The patch of PduM covered by this nanobody combined hydrophobic leucines, prolines and valine with a helical stretch of accessible backbone, a few charged residues and the chain's C-terminus. PduM is a bacterial microcompartment assembly protein from Salmonella typhimurium.

Target sequence: MNGETLQRIVEEIVSRLHRRAQSTATLSVTQLRDADCPALFCQHASLRILLIDLPLLGQLADAETGDAAARKIHDALAFGIRVQLSLHSQLLPVIPVKKLARLPLVFTDEHGLPLVLHAGSVLSYRDVALLSRGRVVVHRKCIVTAMARDAANARNIQLIKQE

Starting nanobody: EVQLVESGGGLVQAGGSLRLFCAASGFTISRYVMSWLRQAPGKRREWVALITRSGIADYADSVKDRFTISRDNAKNTVSLQMNSLKPEDTAIYFCARIVDADEFLHEEGYAYWGQGTQVTVSS

Computed backbone of the complex, before any changes:
Amino acid sequence: MNGETLQRIVEEIVSRLHRRAQSTATLSVTQLRDADCPALFCQHASLRILLIDLPLLGQLADAETGDAAARKIHDALAFGIRVQLSLHSQLLPVIPVKKLARLPLVFTDEHGLPLVLHAGSVLSYRDVALLSRGRVVVHRKCIVTAMARDAANARNIQLIKQE
Amino acid sequence: EVQLVESGGGLVQAGGSLRLFCAASGFTISRYVMSWLRQAPGKRREWVALITRSGIADYADSVKDRFTISRDNAKNTVSLQMNSLKPEDTAIYFCARIVDADEFLHEEGYAYWGQGTQVTVSS
Repeated sequence: MNGETLQRIVEEIVSRLHRRAQSTATLSVTQLRDADCPALFCQHASLRILLIDLPLLGQLADAETGDAAARKIHDALAFGIRVQLSLHSQLLPVIPVKKLARLPLVFTDEHGLPLVLHAGSVLSYRDVALLSRGRVVVHRKCIVTAMARDAANARNIQLIKQE
Repeated sequence: EVQLVESGGGLVQAGGSLRLFCAASGFTISRYVMSWLRQAPGKRREWVALITRSGIADYADSVKDRFTISRDNAKNTVSLQMNSLKPEDTAIYFCARIVDADEFLHEEGYAYWGQGTQVTVSS
């Protein structure tokens, strides 16, 4: 193998890694359960999983791997894949917000609007000040300070307190 | 005093149907997320279904497409229609009011347990 052939191989590998780094696969939960993860993780640096239901969210919150989709999400995170989960906004009152907030996952609603899950017992100005759009979900017993509420209003960020 | 009373259980052959009822007193169910849980012999109570205040329902995978939870706010009741019953559905069924969404899969997320209603599915 001469130096020119080796250079072409190296340049092709670098090009493929660059394309992967900018590639996102979008899958339903059913498609994820059926997916060939080695192929999926080699081709994409990011995954978007559509419309997660409560049973799957509960398994993720409890770190359970009985569901194939839950196992594959954990595997993706362990492989360094950026994982985004979308869910219906009507489920926000009942999701395990504190447990989910501790996972390295990105959440959106069904329209792609960012969801920030707040695990703390207090939502303060600092928690809201860096946000530019979306919704913040706080658990039922979370105290929302007046400054946090004012900051959210100023930024058109909806605060959702769970039931 | 808050009370939940379950009824409608019984013995049924596999493939059959039952409808369970939960009557609430001492509070108005329209203000709460309500759930059904079940306890098989020798096991802890496990989540089966929930229904939100707005009427949105979700189900454990083992019962999805076979069970339907509903609420009747005027009668202050929750019901569970169970179709295509299997022997593994044999359990004591409880309705309960959610108190911690982070534990919605587990009995620790719920309160105000009644005595439950026995469902037995024969093969």

All structures and binding effects described here were predicted by computer, not measured in a laboratory. Each mutant was made from, and compared with, the best design so far, called the incumbent. Numbering is sequential along each chain, and residues are the binder's unless marked as the target's.

## Mutant 1

In CDR2, p.Arg53Thr replaced an arginine salt-bridged to target Glu163, and p.Ser54Arg a serine without lasting contacts. Predicted affinity was essentially unchanged, so the starting design stayed. Thr53 only grazed target Glu163 and Arg54 found no partner, suggesting that the bridge contributed little.

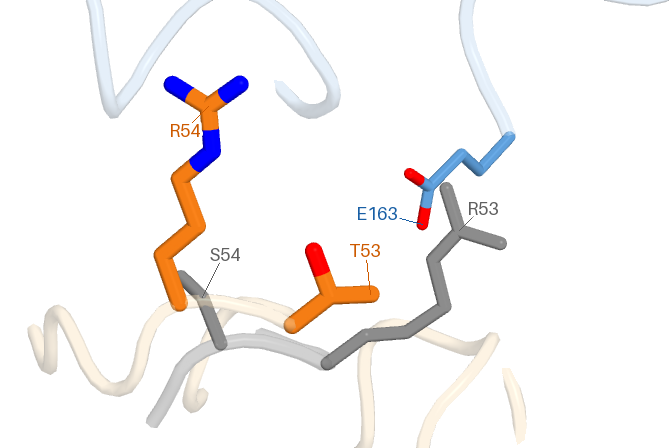
Changes p.Arg53Thr and p.Ser54Arg, with old side chains gray, new ones orange and target Glu163 blue. These views use one predicted model apiece and draw its polar contacts as dashes; the text follows the consensus of the predictions, so the two can differ.

## Mutant 2

The CDR3 changes p.Ala101Pro and p.Glu103Asp altered residues that touched target Val94 and paired with target Lys99, respectively. The mutant came out level in the prediction. Both contacts survived, which may explain the tolerance.

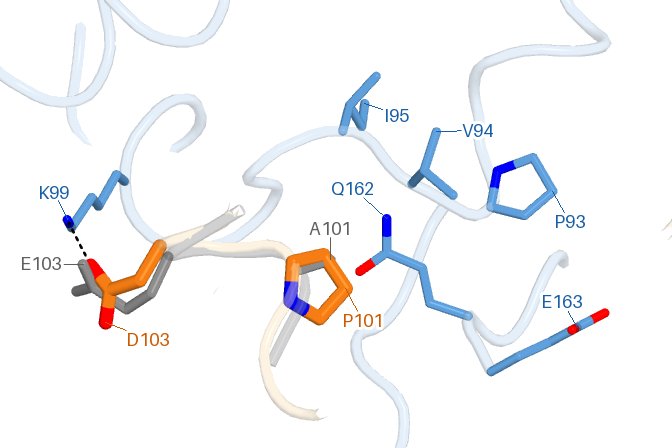
Changes p.Ala101Pro and p.Glu103Asp, with target Val94 and Lys99.

## Mutant 3

Here p.Glu103Asp accompanied p.Asp102Tyr, which replaced an aspartate hydrogen-bonded to the backbone of target Val97, Lys98 and Lys99. Predicted affinity decreased sharply. The nanobody relocated, placing Tyr102 against target Ile9 and Ile13. Since Asp103 had been tolerated, losing the backbone bonds was the likelier cause.

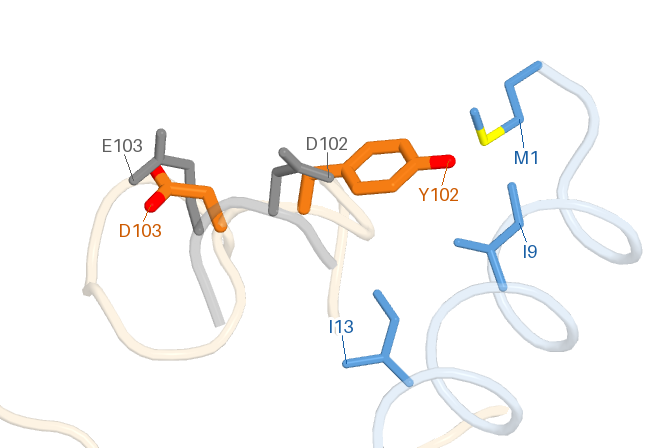
Changes p.Asp102Tyr and p.Glu103Asp near target Ile9 and Ile13, with the old binder overlaid on the new pose.

## Mutant 4

This mutant combined p.Asp102Tyr with p.Leu50Phe, at a CDR2 leucine resting on target Leu54. It was predicted to bind far more weakly. No reliable pose emerged, so contacts could not apportion the blame.

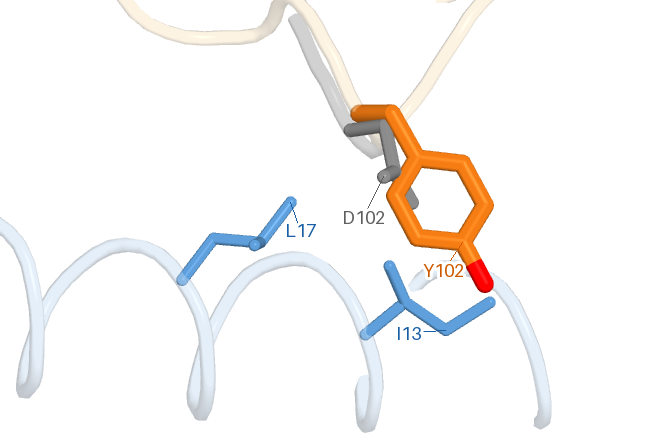
Change p.Asp102Tyr near target Ile13 and Leu17, overlaid in the new pose.

## Mutant 5

The change p.Ile56Gln altered a CDR2 contact with target Gln90, while p.Asp102Lys reversed the backbone-binding aspartate's charge. The pair came out far behind in the prediction. In a different pose, Lys102 lacked a partner. Lysine cannot accept hydrogen bonds from backbone amides, a plausible reason.

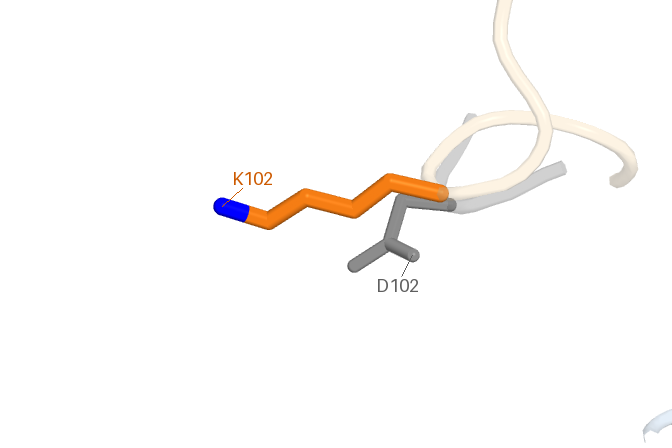
Change p.Asp102Lys, overlaid in the new pose, with no target residue nearby.

## Mutant 6

In CDR1, p.Arg31Glu replaced a residue without stable contacts; in CDR2, p.Thr52Arg replaced one that brushed target Val94. Predicted affinity increased, and this became the incumbent. Arg52 hydrogen-bonded to the backbone of target Gln90 and lay against target Leu91 and Val94, although Asp58 lost a backbone bond. Arginine's reach may have helped, but an effect of the unpartnered Glu31 could not be excluded.

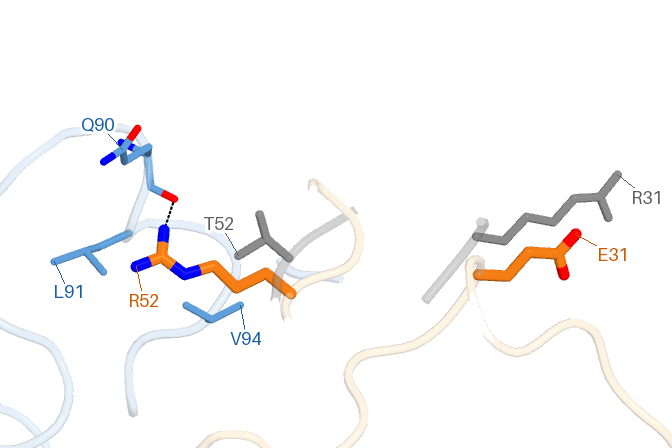
Changes p.Thr52Arg and p.Arg31Glu, with target Gln90, Leu91 and Val94.

## Mutant 7

Within CDR3, p.Ile98Leu changed a residue lacking firm contacts, and p.Ala101Pro one now skimming target Val94 and its neighbors. Predicted binding hardly moved. Pro101 settled on target Val94 while Arg52 lost that contact, perhaps an even trade.

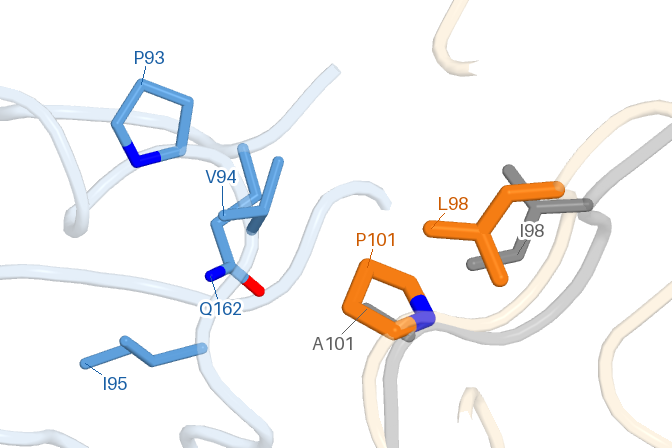
Changes p.Ala101Pro and p.Ile98Leu, with target Pro93, Val94 and Ile95.

## Mutant 8

The changes p.Arg52Lys and p.Asp102Val replaced side chains bonded to the target backbone at Gln90 and at Val97 through Lys99. They were predicted to diminish binding greatly. The nanobody moved, bringing Lys52 to target Glu11 and Ser15, possibly because valine's side chain cannot hydrogen-bond.

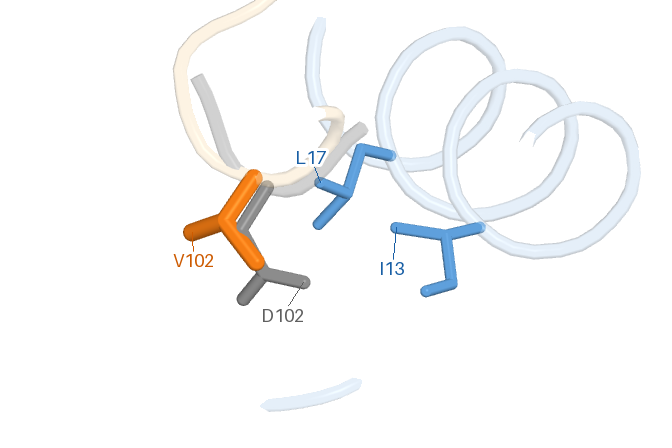
Change p.Asp102Val near target Ile13 and Leu17, overlaid in the new pose.

## Mutant 9

In CDR1, p.Val33Leu enlarged a residue grazing target Val94 and Glu163, while p.Arg52Thr removed the arginine bonded to target Gln90. Predicted affinity decreased steeply. Leu33 met target Pro93, Val94 and Glu163, but Thr52 made no hydrogen bond. That loss, or crowding by leucine, could have been responsible.

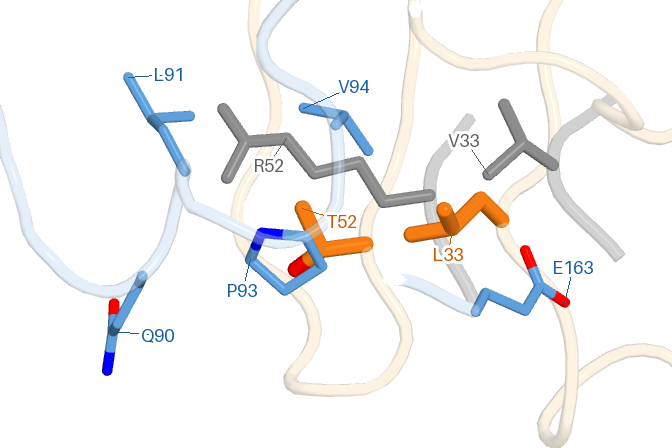
Changes p.Val33Leu and p.Arg52Thr, with target Gln90, Pro93, Val94 and Glu163.

## Mutant 10

The CDR2 changes p.Arg53Tyr and p.Asp58Val replaced residues lying against target Glu163 and Leu54, respectively. The mutant was predicted to bind slightly more tightly and became the incumbent. Both contacts persisted, and Tyr53 added a backbone hydrogen bond to target Glu163. Valine probably suited its leucine neighbor better than a charged group had.

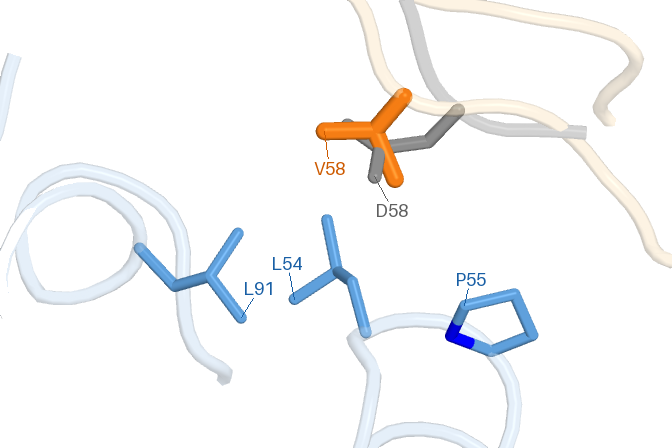
Change p.Asp58Val, with target Leu54, Pro55 and Leu91.

## Mutant 11

Next, p.Arg52Asn shortened a residue bonded to target Gln90 and now salt-bridged to target Glu163, while p.Asp102Tyr replaced the backbone-binding aspartate. The prediction put this mutant far behind. Its pose was too uncertain to interpret, though the result resembled earlier losses of Asp102.

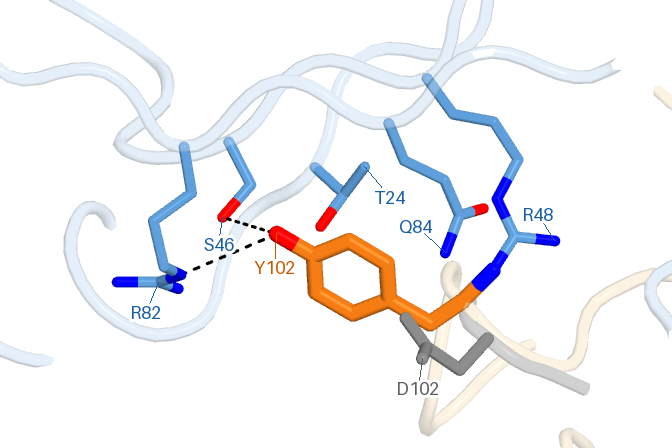
Change p.Asp102Tyr near target Arg48 and Arg82, overlaid in the new pose.

## Mutant 12

With p.Ile56Ser and p.Phe104Thr, small polar residues replaced the isoleucine on target Gln90 and the CDR3 ring on target Leu54, Gly58 and Pro96. Much weaker binding was predicted. The pose changed, leaving Ser56 bonded to target Glu64 and Thr104 unpartnered, probably because too much hydrophobic packing had gone.

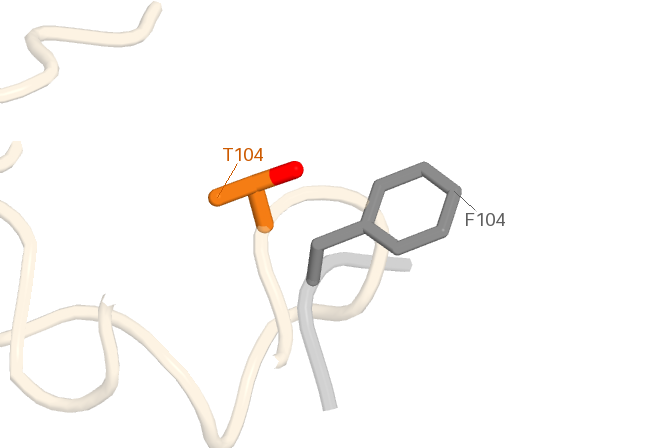
Change p.Phe104Thr, overlaid in the new pose, with no target residue nearby.

## Mutant 13

In CDR3, p.Ala101Arg replaced the alanine on target Val94, and p.His106Lys a histidine hydrogen-bonded to target Asp62. Predicted affinity decreased greatly. Arg101 bonded to the backbone of target Glu163 but approached target Arg140, while Lys106 touched target Asp62 without the hydrogen bond. Charge repulsion and the missing bond may both have contributed.

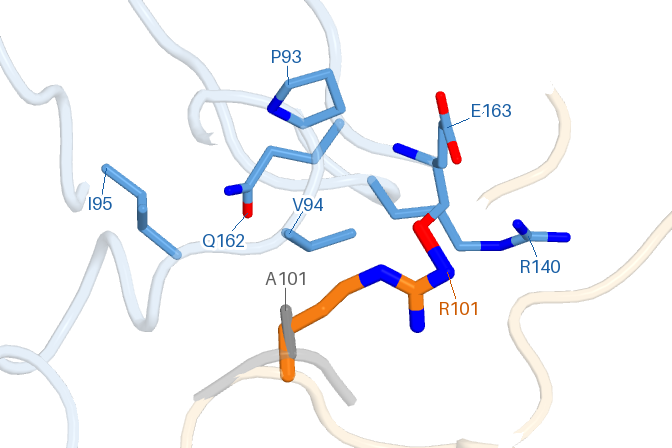
Change p.Ala101Arg, with target Val94, Arg140 and Glu163.

## Mutant 14

The change p.Asp102Ile made the backbone-binding position hydrophobic, and p.Leu105Tyr enlarged a CDR3 residue resting on target Gly58. Together they were predicted to diminish binding severely. No dependable pose was found, but the missing carboxylate was again a suspect.

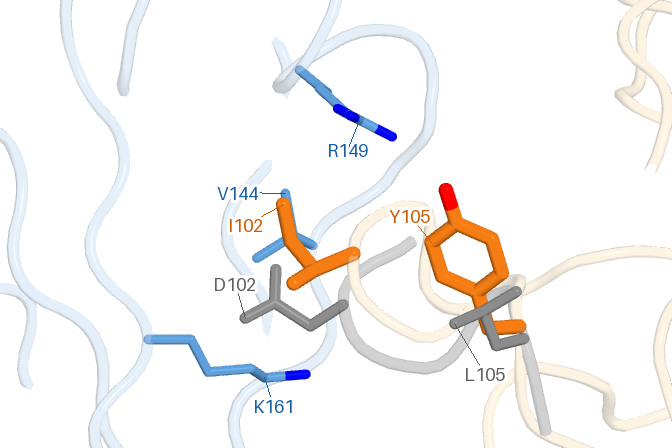
Changes p.Asp102Ile and p.Leu105Tyr near target Val144, Arg149 and Lys161, overlaid in the new pose.

## Mutant 15

Here p.Tyr53His exchanged the ring on target Glu163, and p.Phe104Ile the ring on target Leu54, Gly58 and Pro96. Predicted affinity held steady. His53 kept tyrosine's contacts and Ile104 shifted to target Val94, suggesting that a nonaromatic hydrophobic residue could serve.

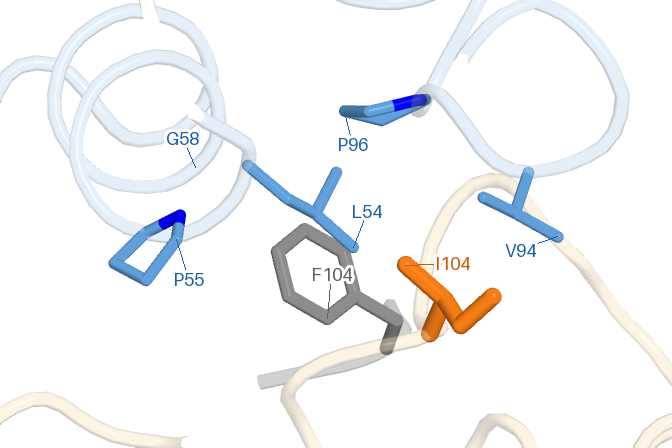
Change p.Phe104Ile, with target Leu54, Gly58, Val94 and Pro96.

## Mutant 16

This mutant paired p.Val58Phe, at the valine touching target Leu54, with p.Ala101Pro, at the alanine on target Val94. It came out ahead in the prediction and became the incumbent. Phe58 spanned target Leu54, Gln90, Leu91 and Val94, whereas Pro101 made only glancing contacts. Proline had appeared in neutral mutants before, so the ring's broader coverage was the likelier explanation.

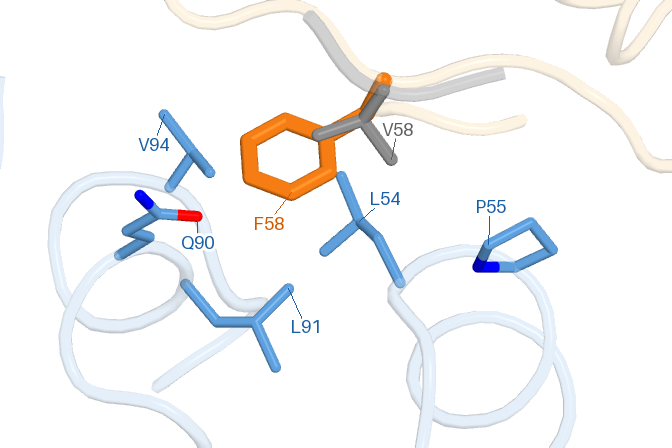
Change p.Val58Phe, with target Leu54, Gln90, Leu91 and Val94.

## Mutant 17

In CDR2, p.Arg52Thr removed the arginine contacting target Gln90, Pro93, Val94 and Glu163, and p.Tyr53Arg replaced the tyrosine on target Glu163. The prediction showed little difference. Thr52 scarcely reached the target, while Arg53 preserved tyrosine's contacts. Perhaps Phe58 made Arg52 dispensable, or Leu33 had caused the drop in mutant 9.

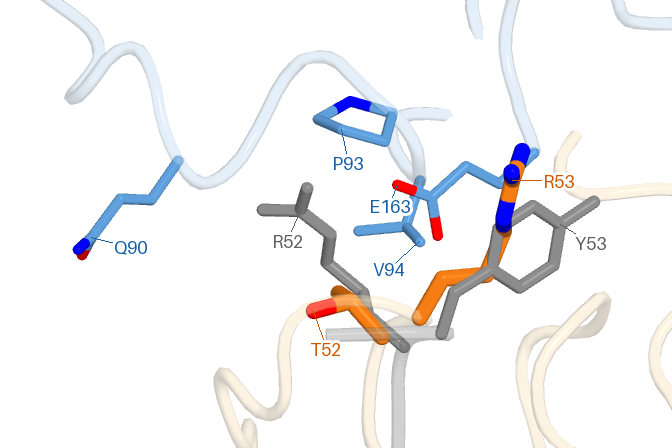
Changes p.Arg52Thr and p.Tyr53Arg, with target Gln90, Pro93, Val94 and Glu163.

## Mutant 18

In CDR3, p.Glu103Tyr replaced a glutamate paired with target Lys99 but near target Asp62, and p.Leu105Gly removed the side chain on target Gly58. Predicted binding was about the same. Tyr103 leaned on target Lys99 and Gly105 made no lasting contact. Relief of charge repulsion may have offset the losses.

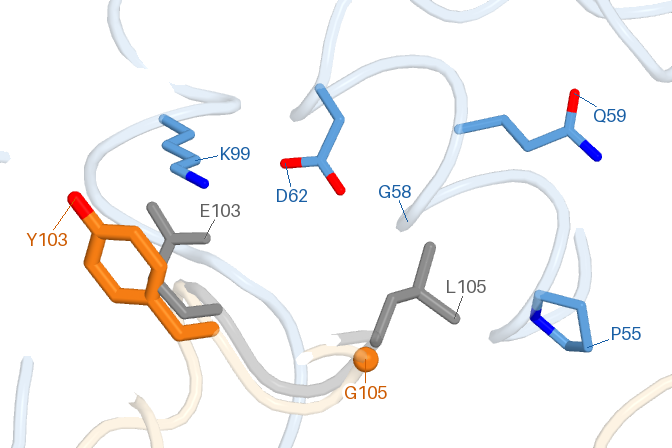
Changes p.Glu103Tyr and p.Leu105Gly, with target Gly58, Asp62 and Lys99.

## What the predictions favored

Mutant 16 was the best design, predicted to bind far more tightly than the start, with a confidently modelled interface. It carried p.Arg31Glu, p.Thr52Arg, p.Arg53Tyr, p.Asp58Phe and p.Ala101Pro.

Final nanobody: EVQLVESGGGLVQAGGSLRLFCAASGFTISEYVMSWLRQAPGKRREWVALIRYSGIAFYADSVKDRFTISRDNAKNTVSLQMNSLKPEDTAIYFCARIVDPDEFLHEEGYAYWGQGTQVTVSS

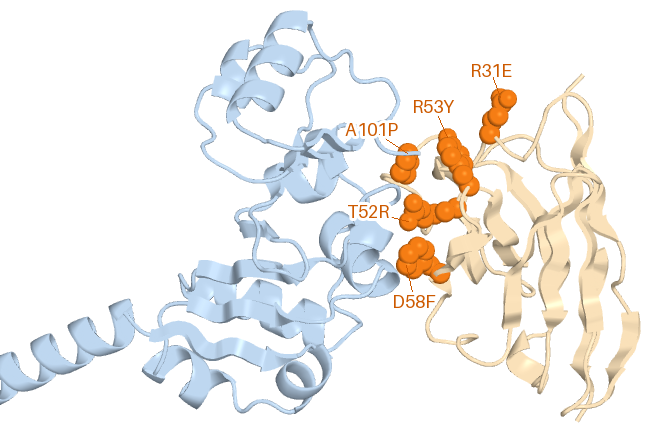
The final complex, with the target pale blue, the binder pale orange and changed side chains as orange spheres.

Because changes came in pairs, individual roles remained inferences. Above all, the predictions favored aspartate at 102, whose short carboxylate suited the target backbone from Val97 to Lys99; every mutant lacking it lost the pose. They also favored substantial hydrophobic side chains over target Leu54 and Val94: phenylalanine at 58 and phenylalanine or isoleucine at 104, with Leu50 and Ile56 retained.

Arg52 offered a backbone bond to target Gln90 but was not always needed, and positions 53, 103 and 105 tolerated varied chemistry. Position 101 accepted compact alanine or proline. The predictions argued against replacing Asp102, putting small polar residues at both 56 and 104, combining Leu33 with Thr52, or introducing positive charges at 101 and 106 together.